# Fitting a helical minibinder to SdhE

The site on the bacterial FAD assembly factor SdhE poses a problem of mixed chemistry. Its helices present nonpolar side chains beside charged ones, while the neighboring loops expose backbone groups that can form hydrogen bonds. A binder has to cover the greasy patches without leaving polar groups cut off from water and short of partners.

The target sequence is: MNSSAPVTSSSPPPTGRDENEIVDPLAARRRRLHYRSWHRGTKEADILIGGFCDKHLADWGEAEIQWYEQLLEETDVDIMAWAIGTAPVPERYQGEIMSAMQALDYLSTP

The starting design, a 76-residue minibinder with three helices, is: PLSEEEIIRLFKFMKKYAEAFEEMARAGDPRAIKVYALLEKVFSDLVGGEPDPEELEKYRRDMRNEWKEFKKKKAQ

The predicted pose of the binder on its target:
Amino acid sequence: MNSSAPVTSSSPPPTGRDENEIVDPLAARRRRLHYRSWHRGTKEADILIGGFCDKHLADWGEAEIQWYEQLLEETDVDIMAWAIGTAPVPERYQGEIMSAMQALDYLSTP
Amino acid sequence: PLSEEEIIRLFKFMKKYAEAFEEMARAGDPRAIKVYALLEKVFSDLVGGEPDPEELEKYRRDMRNEWKEFKKKKAQ
């Protein structure tokens, strides 16, 4: 049984957490992308882009992360128009990740 | 100011009518022009402005009416 000591803070740091970040060269890029996705500057963009990021970021390898790093350099108006479908997606961004963004299924609310 | 819930509903509404626009445009129906113009008004208000909920509801109603007329014509 993997036990983390519940109330004891004297447990050694979980062995894999710090070492996993050292072994995972993408960890810092994921953290930056998560921050950037939720700090777009408007509530609307944060919800759309941040919500998408929350659902998908952990599943991406380097190619997907590089694609998303490039996408987040575009204006929020353009990103949102492509995701919603009010403007055509440039060929350089077409593909499975953009299709997932267009699904809008990561925007669950009551 | 719109709540998060209202924003998400508008995103999904706009997606539905972006798809409706594509269908109208593919059929060569001139209603596509008006639907696109209404979509742009809703999109612009949502992403860059201070949207008036009454105005947004009017745009949404107008879009629904154009879609209804398109489907009525297509059924004939």
């Amino acid at each position: 049984m993997n036990s983390s000591a519940p109330v004891t803070s004297s447990s050694p740091p979980p062995t894999g957490r710090d070492e996993n970040e050292i072994v995972d060269p993408l960890a810092a890029r994921r953290r930056r992308l998560h921050y950037r996705s939720w700090h777009r500057g408007t509530k609307e963009a944060d919800i759309l882009i941040g919500g998408f990021c929350d659902k998908h970021l952990a599943d991406w390898g380097e190619a997907e992360i590089q694609w998303y790093e490039q996408l987040l350099e575009e204006t929020d108006v353009d990103i949102m128009a492509w995701a919603i479908g009010t403007a055509p997606v440039p060929e350089r961004y077409q593909g499975e990740i953009m299709s997932a963004m267009q699904a809008l299924d990561y925007l669950s609310t009551p | 100011p719109l709540s998060e819930e209202e924003i998400i509903r508008l995103f999904k509404f706009m997606k539905k009518y972006a798809e409706a626009f594509e269908e109208m445009a593919r059929a060569g129906d001139p209603r596509a022009i008006k639907v696109y113009a209404l979509l742009e008004k809703v999109f612009s208000d949502l992403v860059g402005g201070e949207p008036d909920p009454e105005e947004l509801e009017k745009y949404r109603r107008d879009m629904r009416n154009e879609w209804k007329e398109f489907k009525k014509k297509k059924a004939q």

The binder's first helix makes most of the contacts, its second helix covers the area around target M80, and its third makes no lasting contact. Each variant carries one or more replacements and is compared with the running best from which it is made. All structures here are computed, and every effect on binding is an estimate that no experiment has checked.

## S3Y and A18L

Binder S3, in the opening loop, only grazes target K43, while A18 in the first helix rests against target G85. Replacing both gives a large predicted loss, and the starting design remains the running best.

Y3 finds no lasting partner, and L18 spreads across target I84, G85 and T86. Leucine may be too bulky for such a close approach to the target backbone, but the tyrosine could also be responsible.

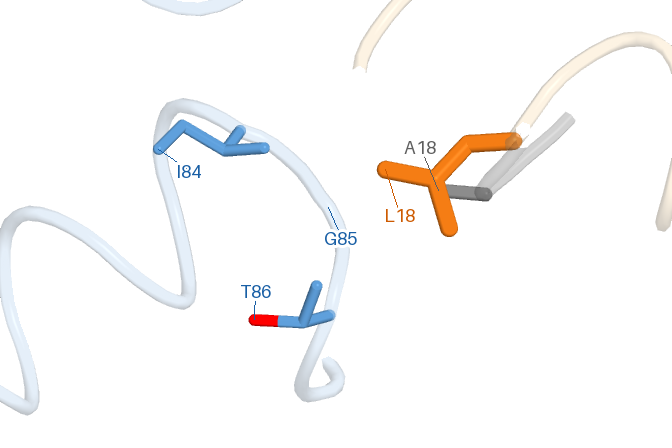
A18L beside target I84, G85 and T86, with the old side chain in gray, the new one in orange and target residues in blue. The close-ups each come from a single predicted structure, whose polar contacts are dashed; only those that persist from model to model count as bonds in the text.

## M14L

Binder M14, in the first helix, lies against target I84. The replacement is computed to be favorable, and M14L enters the running best.

L14 keeps the same partner, while binder Y36 loses its hydrogen bond to the backbone of target T86. The contacts do not explain the gain, though leucine is less flexible than methionine and may give up less freedom when it settles against I84.

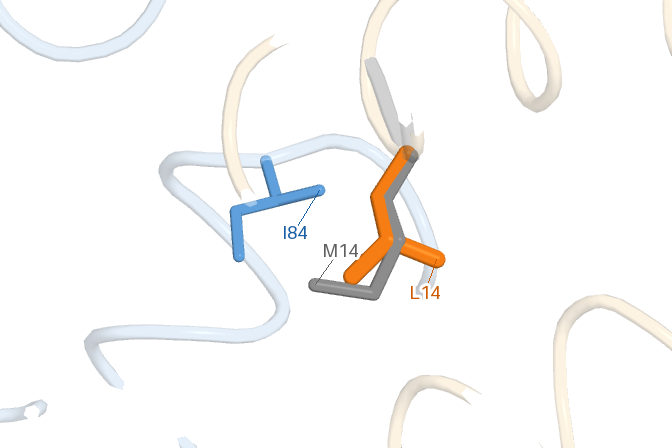
M14L next to target I84.

## K73E

This replacement reverses a charge in the binder's third helix, where K73 has no lasting contact with SdhE. The variant scores about level with the running best and is not kept.

E73 also stays clear of the target, which probably explains why its charge matters so little.

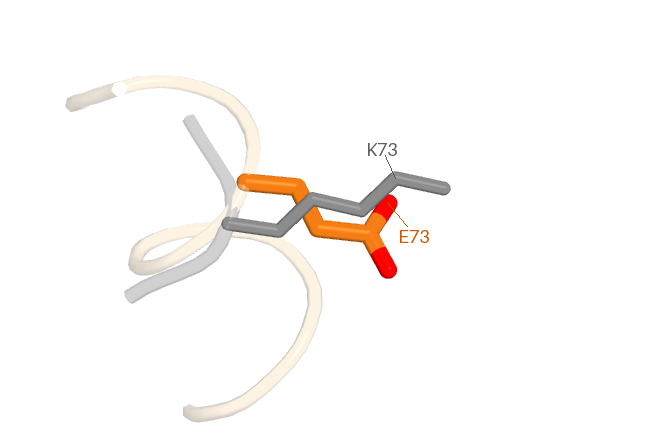
K73E, with no target residue near enough to draw.

## I8N

Binder I8 reaches from the first helix to target I47 and the loop residues L107, S108 and T109. With asparagine here, the design scores far below the running best.

The model no longer places the binder reliably, so no new contacts can be read. Asparagine is roughly similar in size but polar, and its amide is probably a poor match for the hydrocarbon of target I47 and L107.

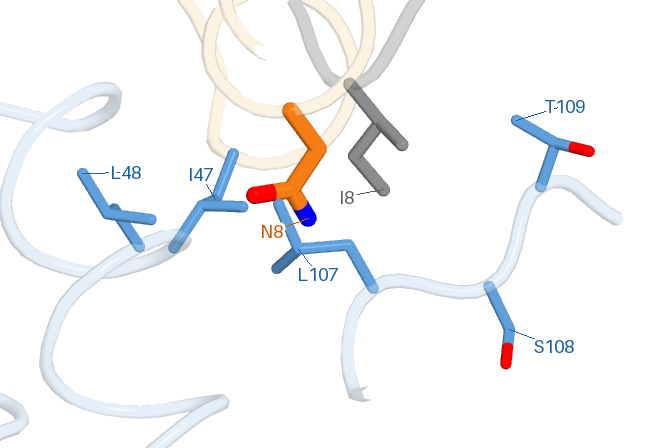
I8N laid onto the earlier design's pose, among target I47, L48, L107, S108 and T109.

## I8F and F11A

Binder I8 touches target I47 and L107 through T109. One helical turn along, F11 spans target E44, L48, M80, I84 and L107. Enlarging the first and shrinking the second is computed to be strongly unfavorable.

No dependable binding arrangement emerges. F8 may crowd its neighbors, A11 may leave a hollow, or both; moving an aromatic ring along a helix need not preserve the fit.

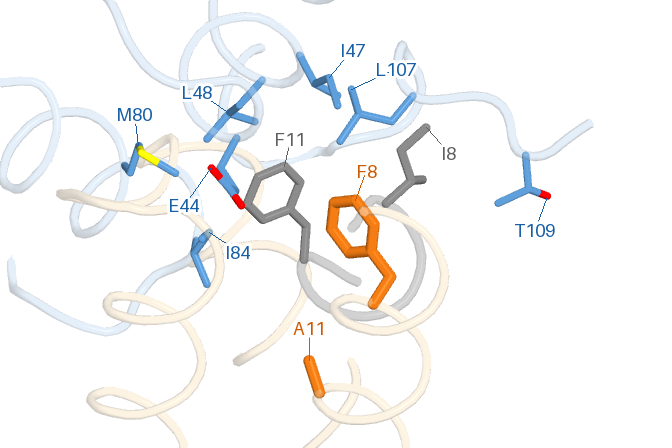
I8F and F11A laid onto the earlier pose, with target E44, I47, L48, M80, I84, L107 and T109.

## W67R

Binder W67 belongs to the third helix and has no persistent target partner. Arginine in its place brings a large predicted loss.

The binder's placement becomes uncertain, which interface contacts cannot account for. One possibility is that tryptophan helps hold the binder's own helices together in a way a charged side chain cannot.

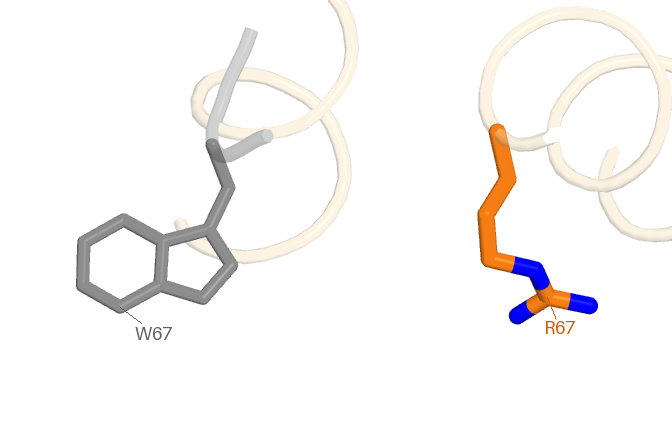
W67R laid onto the earlier pose, with no target residue within drawing range.

## E5T

Near the start of the first helix, binder E5 leans on target P110. The threonine variant scores far below the running best.

T5 makes no lasting target contact, although that alone may not explain so large an effect. Threonine branches close to the backbone and forms helices less readily than glutamate, so it may also unsettle this end of the helix.

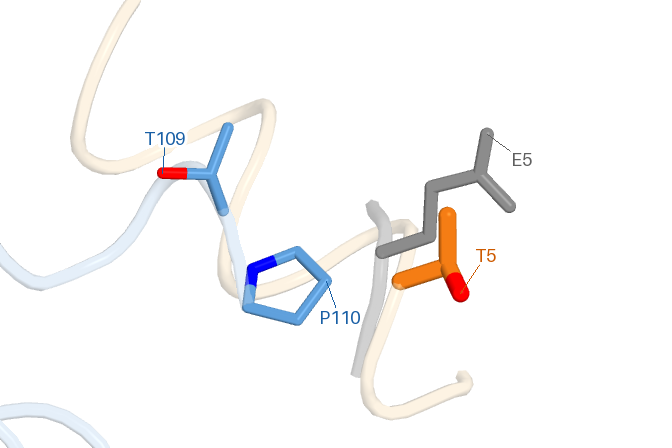
E5T near target T109 and P110.

## F11K and L46R

Binder F11 covers target E44, L48, M80, I84 and L107, and L46 in the second helix meets target E44. Making both positively charged is computed to be highly unfavorable.

The model finds no convincing way to dock this variant. Although the acidic E44 is nearby, lysine at binder position 11 would lie mostly among nonpolar groups, where shedding water is probably costly. The contribution of L46R cannot be separated.

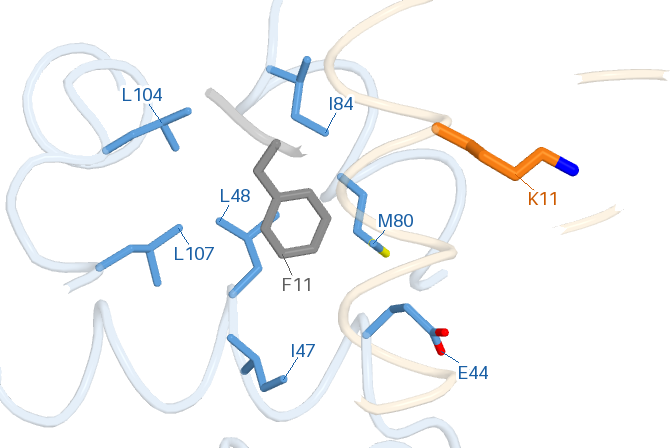
F11K laid onto the earlier pose, surrounded by target E44, I47, L48, M80, I84, L104 and L107.

## R9M

Binder R9 sits in the first helix without steadily touching SdhE. A large predicted loss follows its replacement by methionine.

The complex is no longer modeled with confidence, and the contacts offer no explanation. Arginine might support the binder itself, perhaps by pairing with nearby glutamates.

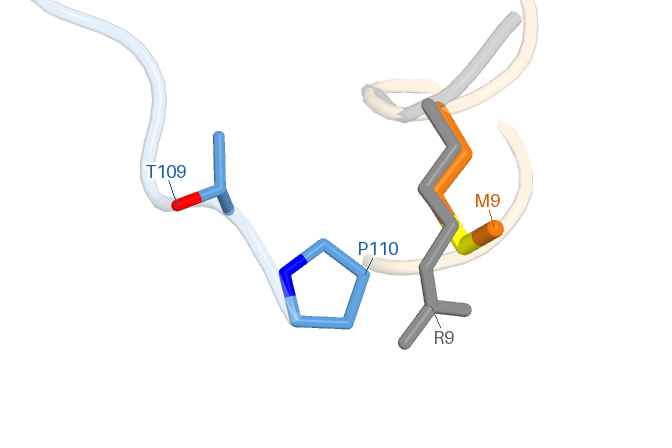
R9M with target T109 and P110.

## E4I and F11V

In the first helix, binder E4 lies against target I47, and F11 contacts target E44, L48, M80, I84 and L107. This pair of replacements scores far below the running best.

I4 still meets I47. V11 keeps I84 and L107 and adds target L104, but no longer reaches the others. Valine may be too small to fill the space, or removing glutamate may destabilize the start of the helix. The contacts alone do not settle the cause.

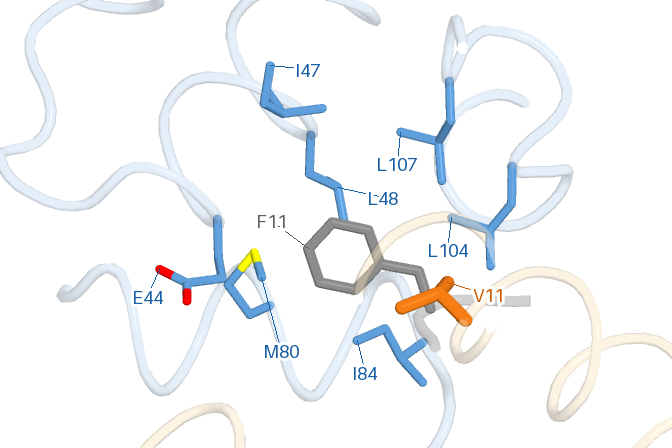
F11V among target E44, I47, L48, M80, I84, L104 and L107.

## F11I and K15R

Binder F11 again starts against target E44, L48, M80, I84 and L107. A turn further along, K15 touches target A103 and L104 and hydrogen-bonds to the backbone of Q102. The result is a predicted gain, and both replacements join M14L in the running best.

I11 contacts target I84, L104 and L107. R15 hydrogen-bonds to the backbones of both I84 and Q102, lying against those residues and L104. In the second helix, binder F43 picks up target T86, and L46 picks up target M80.

Arginine's branched, planar tip can donate hydrogen bonds in several directions, plausibly bridging two parts of the site, while isoleucine preserves more nonpolar bulk than valine. Neither replacement is tested alone, so the credit belongs to the pair.

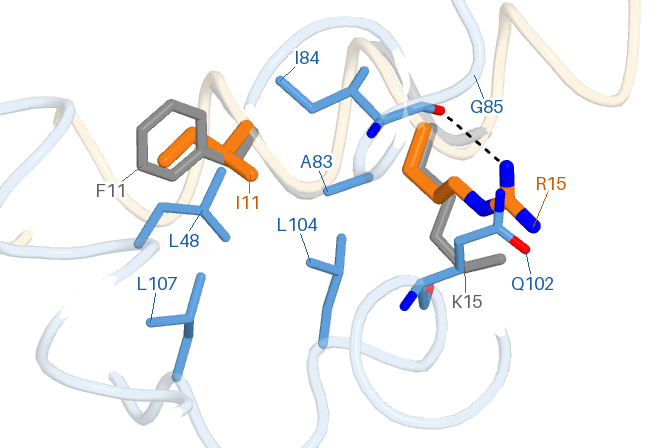
F11I and K15R with target L48, A83, I84, G85, Q102, L104 and L107.

## P1G and E40Q

Binder P1, at the chain's tip, has no regular target partner, and E40 in the second helix just brushes target T86. The variant is computed to be about neutral and is not carried forward.

G1 stays free, while Q40 forms a hydrogen bond to the T86 backbone. That bond may merely replace one with water, leaving little net benefit.

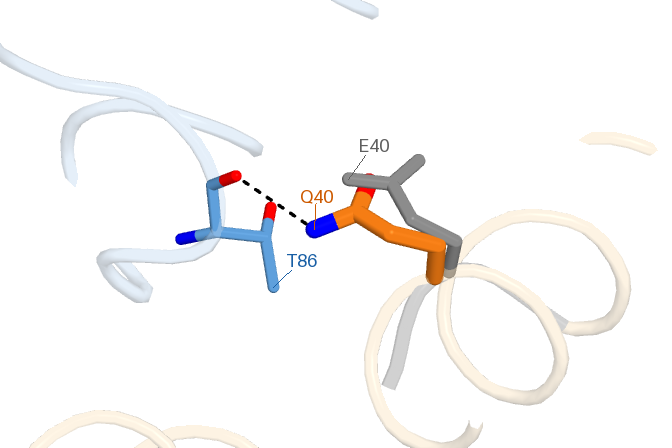
E40Q beside target T86.

## R15T

Binder R15 bonds to the backbones of target I84 and Q102 and lies along L104. Shortening it to threonine produces a large predicted loss.

T15 has no lasting target contact, and the binder shifts. Binder E5 parts from target P110, F43 from T86, and V47 from V77. Threonine presumably cannot span the gap, which suggests that the long side chain helps position the whole binder.

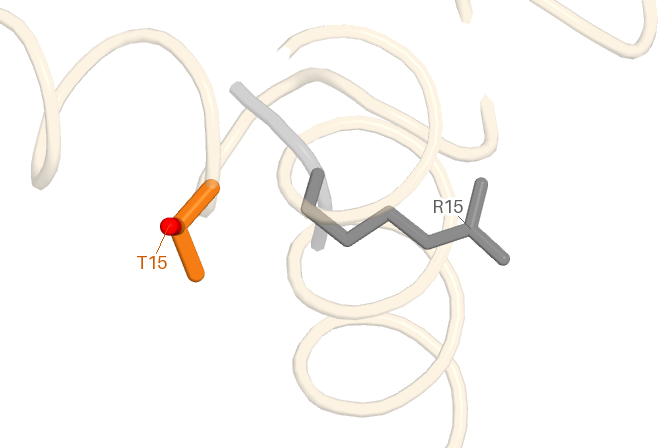
R15T with the old binder laid onto the new pose and no target residue close enough to draw.

## I8P

Binder I8 still nestles against target I47, L107, S108 and T109. Proline here is computed to be strongly unfavorable.

The binder has no reliable placement. Proline lacks the backbone hydrogen that helical bonding requires, so it probably distorts the first helix as well as removing isoleucine's nonpolar reach.

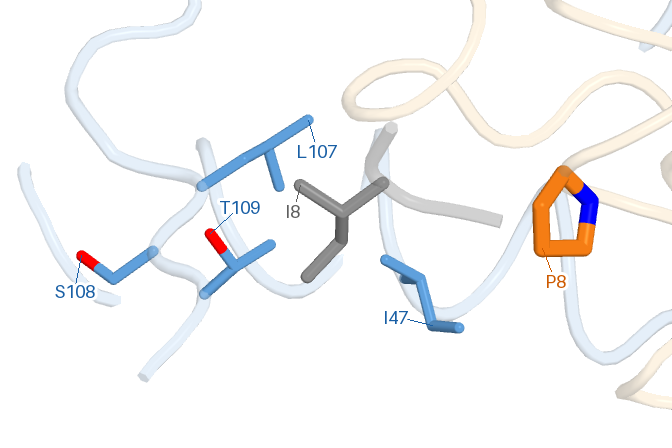
I8P laid onto the earlier pose, with target I47, L107, S108 and T109.

## E5M and R15D

Binder E5 contacts target T109 and P110, while R15 links target I84, Q102 and L104. With both replaced, the design scores far below the running best.

The modeled arrangement is too uncertain to assign contacts. Aspartate is short and cannot donate hydrogen bonds to backbone carbonyls as arginine does. That makes it a likely cause, in line with R15T, although E5M may contribute.

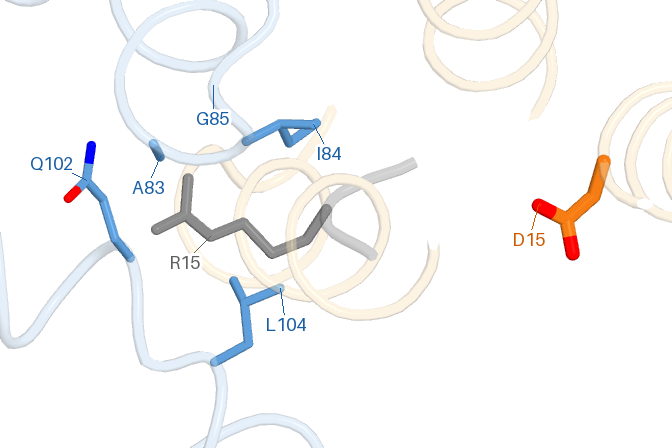
R15D laid onto the earlier pose, near target A83, I84, G85, Q102 and L104.

## E5R and Y36R

Binder E5 rests on target T109 and P110, and Y36 in the second helix skims target T86. Two arginines bring essentially no predicted change, so the running best stands.

R5 only grazes P110, and R36 remains marginal at T86. Unless the replacements offset each other, position 5 seems to require neither a negative charge nor close contact. Arginine's good helix propensity may be what distinguishes it from threonine.

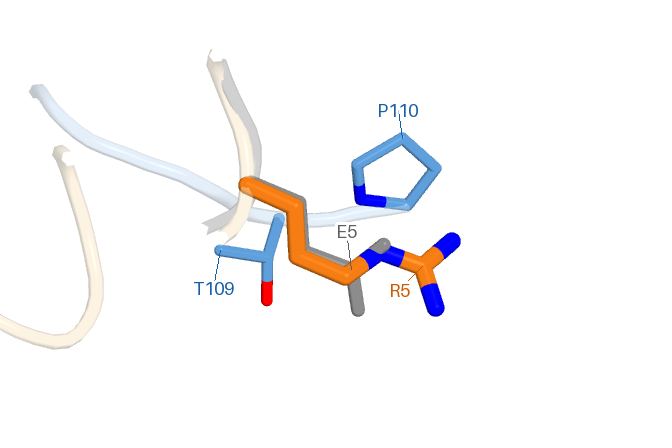
E5R near target T109 and P110.

## E5L and L39A

Binder E5 meets target T109 and P110, whereas L39 in the second helix has only slight contact with target T86. Together these replacements give a large predicted loss.

L5 retains both partners, A39 has none, and binder I11 gains target L48. So little is lost at the interface that contacts do not explain the outcome. Trimming L39 may loosen the binder's core, but its effect is not isolated.

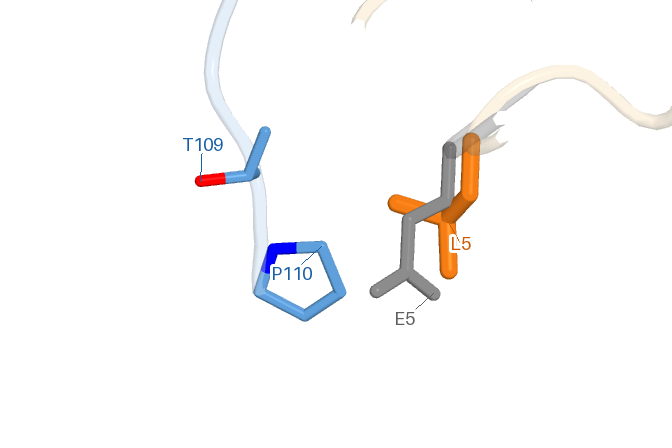
E5L beside target T109 and P110.

## Y59L

Binder Y59, in the third helix, makes no sustained contact with SdhE. The leucine variant scores about the same as the running best and is not adopted.

L59 is likewise away from the target, and the fold apparently accommodates either side chain.

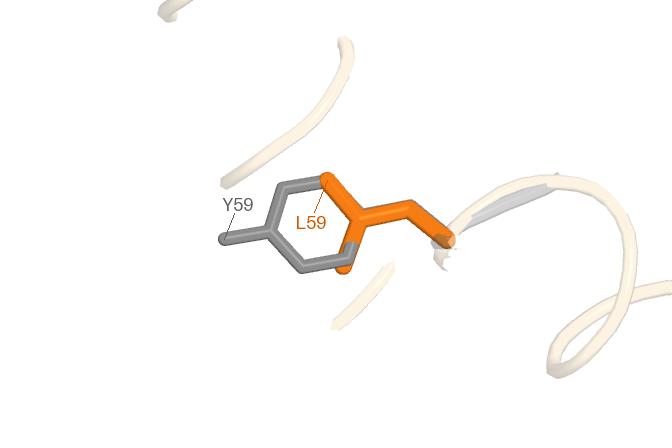
Y59L, with no target residue near enough to show.

## The design with F11I, M14L and K15R

The overall best carries these three replacements, all in the first helix. It scores above the starting design, and its interface is predicted with confidence.

Its sequence is: PLSEEEIIRLIKFLRKYAEAFEEMARAGDPRAIKVYALLEKVFSDLVGGEPDPEELEKYRRDMRNEWKEFKKKKAQ

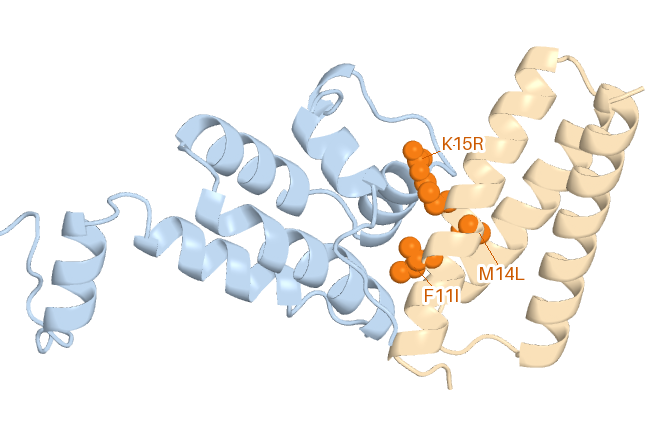
The whole final complex, with SdhE in pale blue, the binder in pale orange and the side chains changed by F11I, M14L and K15R as orange spheres.

## What SdhE wants from a binder

The predictions favor a nonpolar stripe along the binder's first helix. I7 and I8 meet target I47, I8 and I11 meet target L107, and I11 and L14 meet target I84. Position 11 need not be aromatic, at least when isoleucine is paired with R15. From the second helix, F43, L46 and V47 cover the area around target M80, although none is varied alone.

Beside this stripe, the models favor long hydrogen-bond donors that reach target backbone. Binder R15 bridges target I84 and Q102, and the unvaried K12 reaches target L107.

The predictions argue against asparagine or proline at binder position 8, a short side chain at 15, and threonine at 5. Small or charged residues at 11 and extra bulk at 18 also look risky, though that evidence comes from paired replacements. Finally, they favor keeping binder R9 and W67, which matter in the models despite having no lasting contact with SdhE.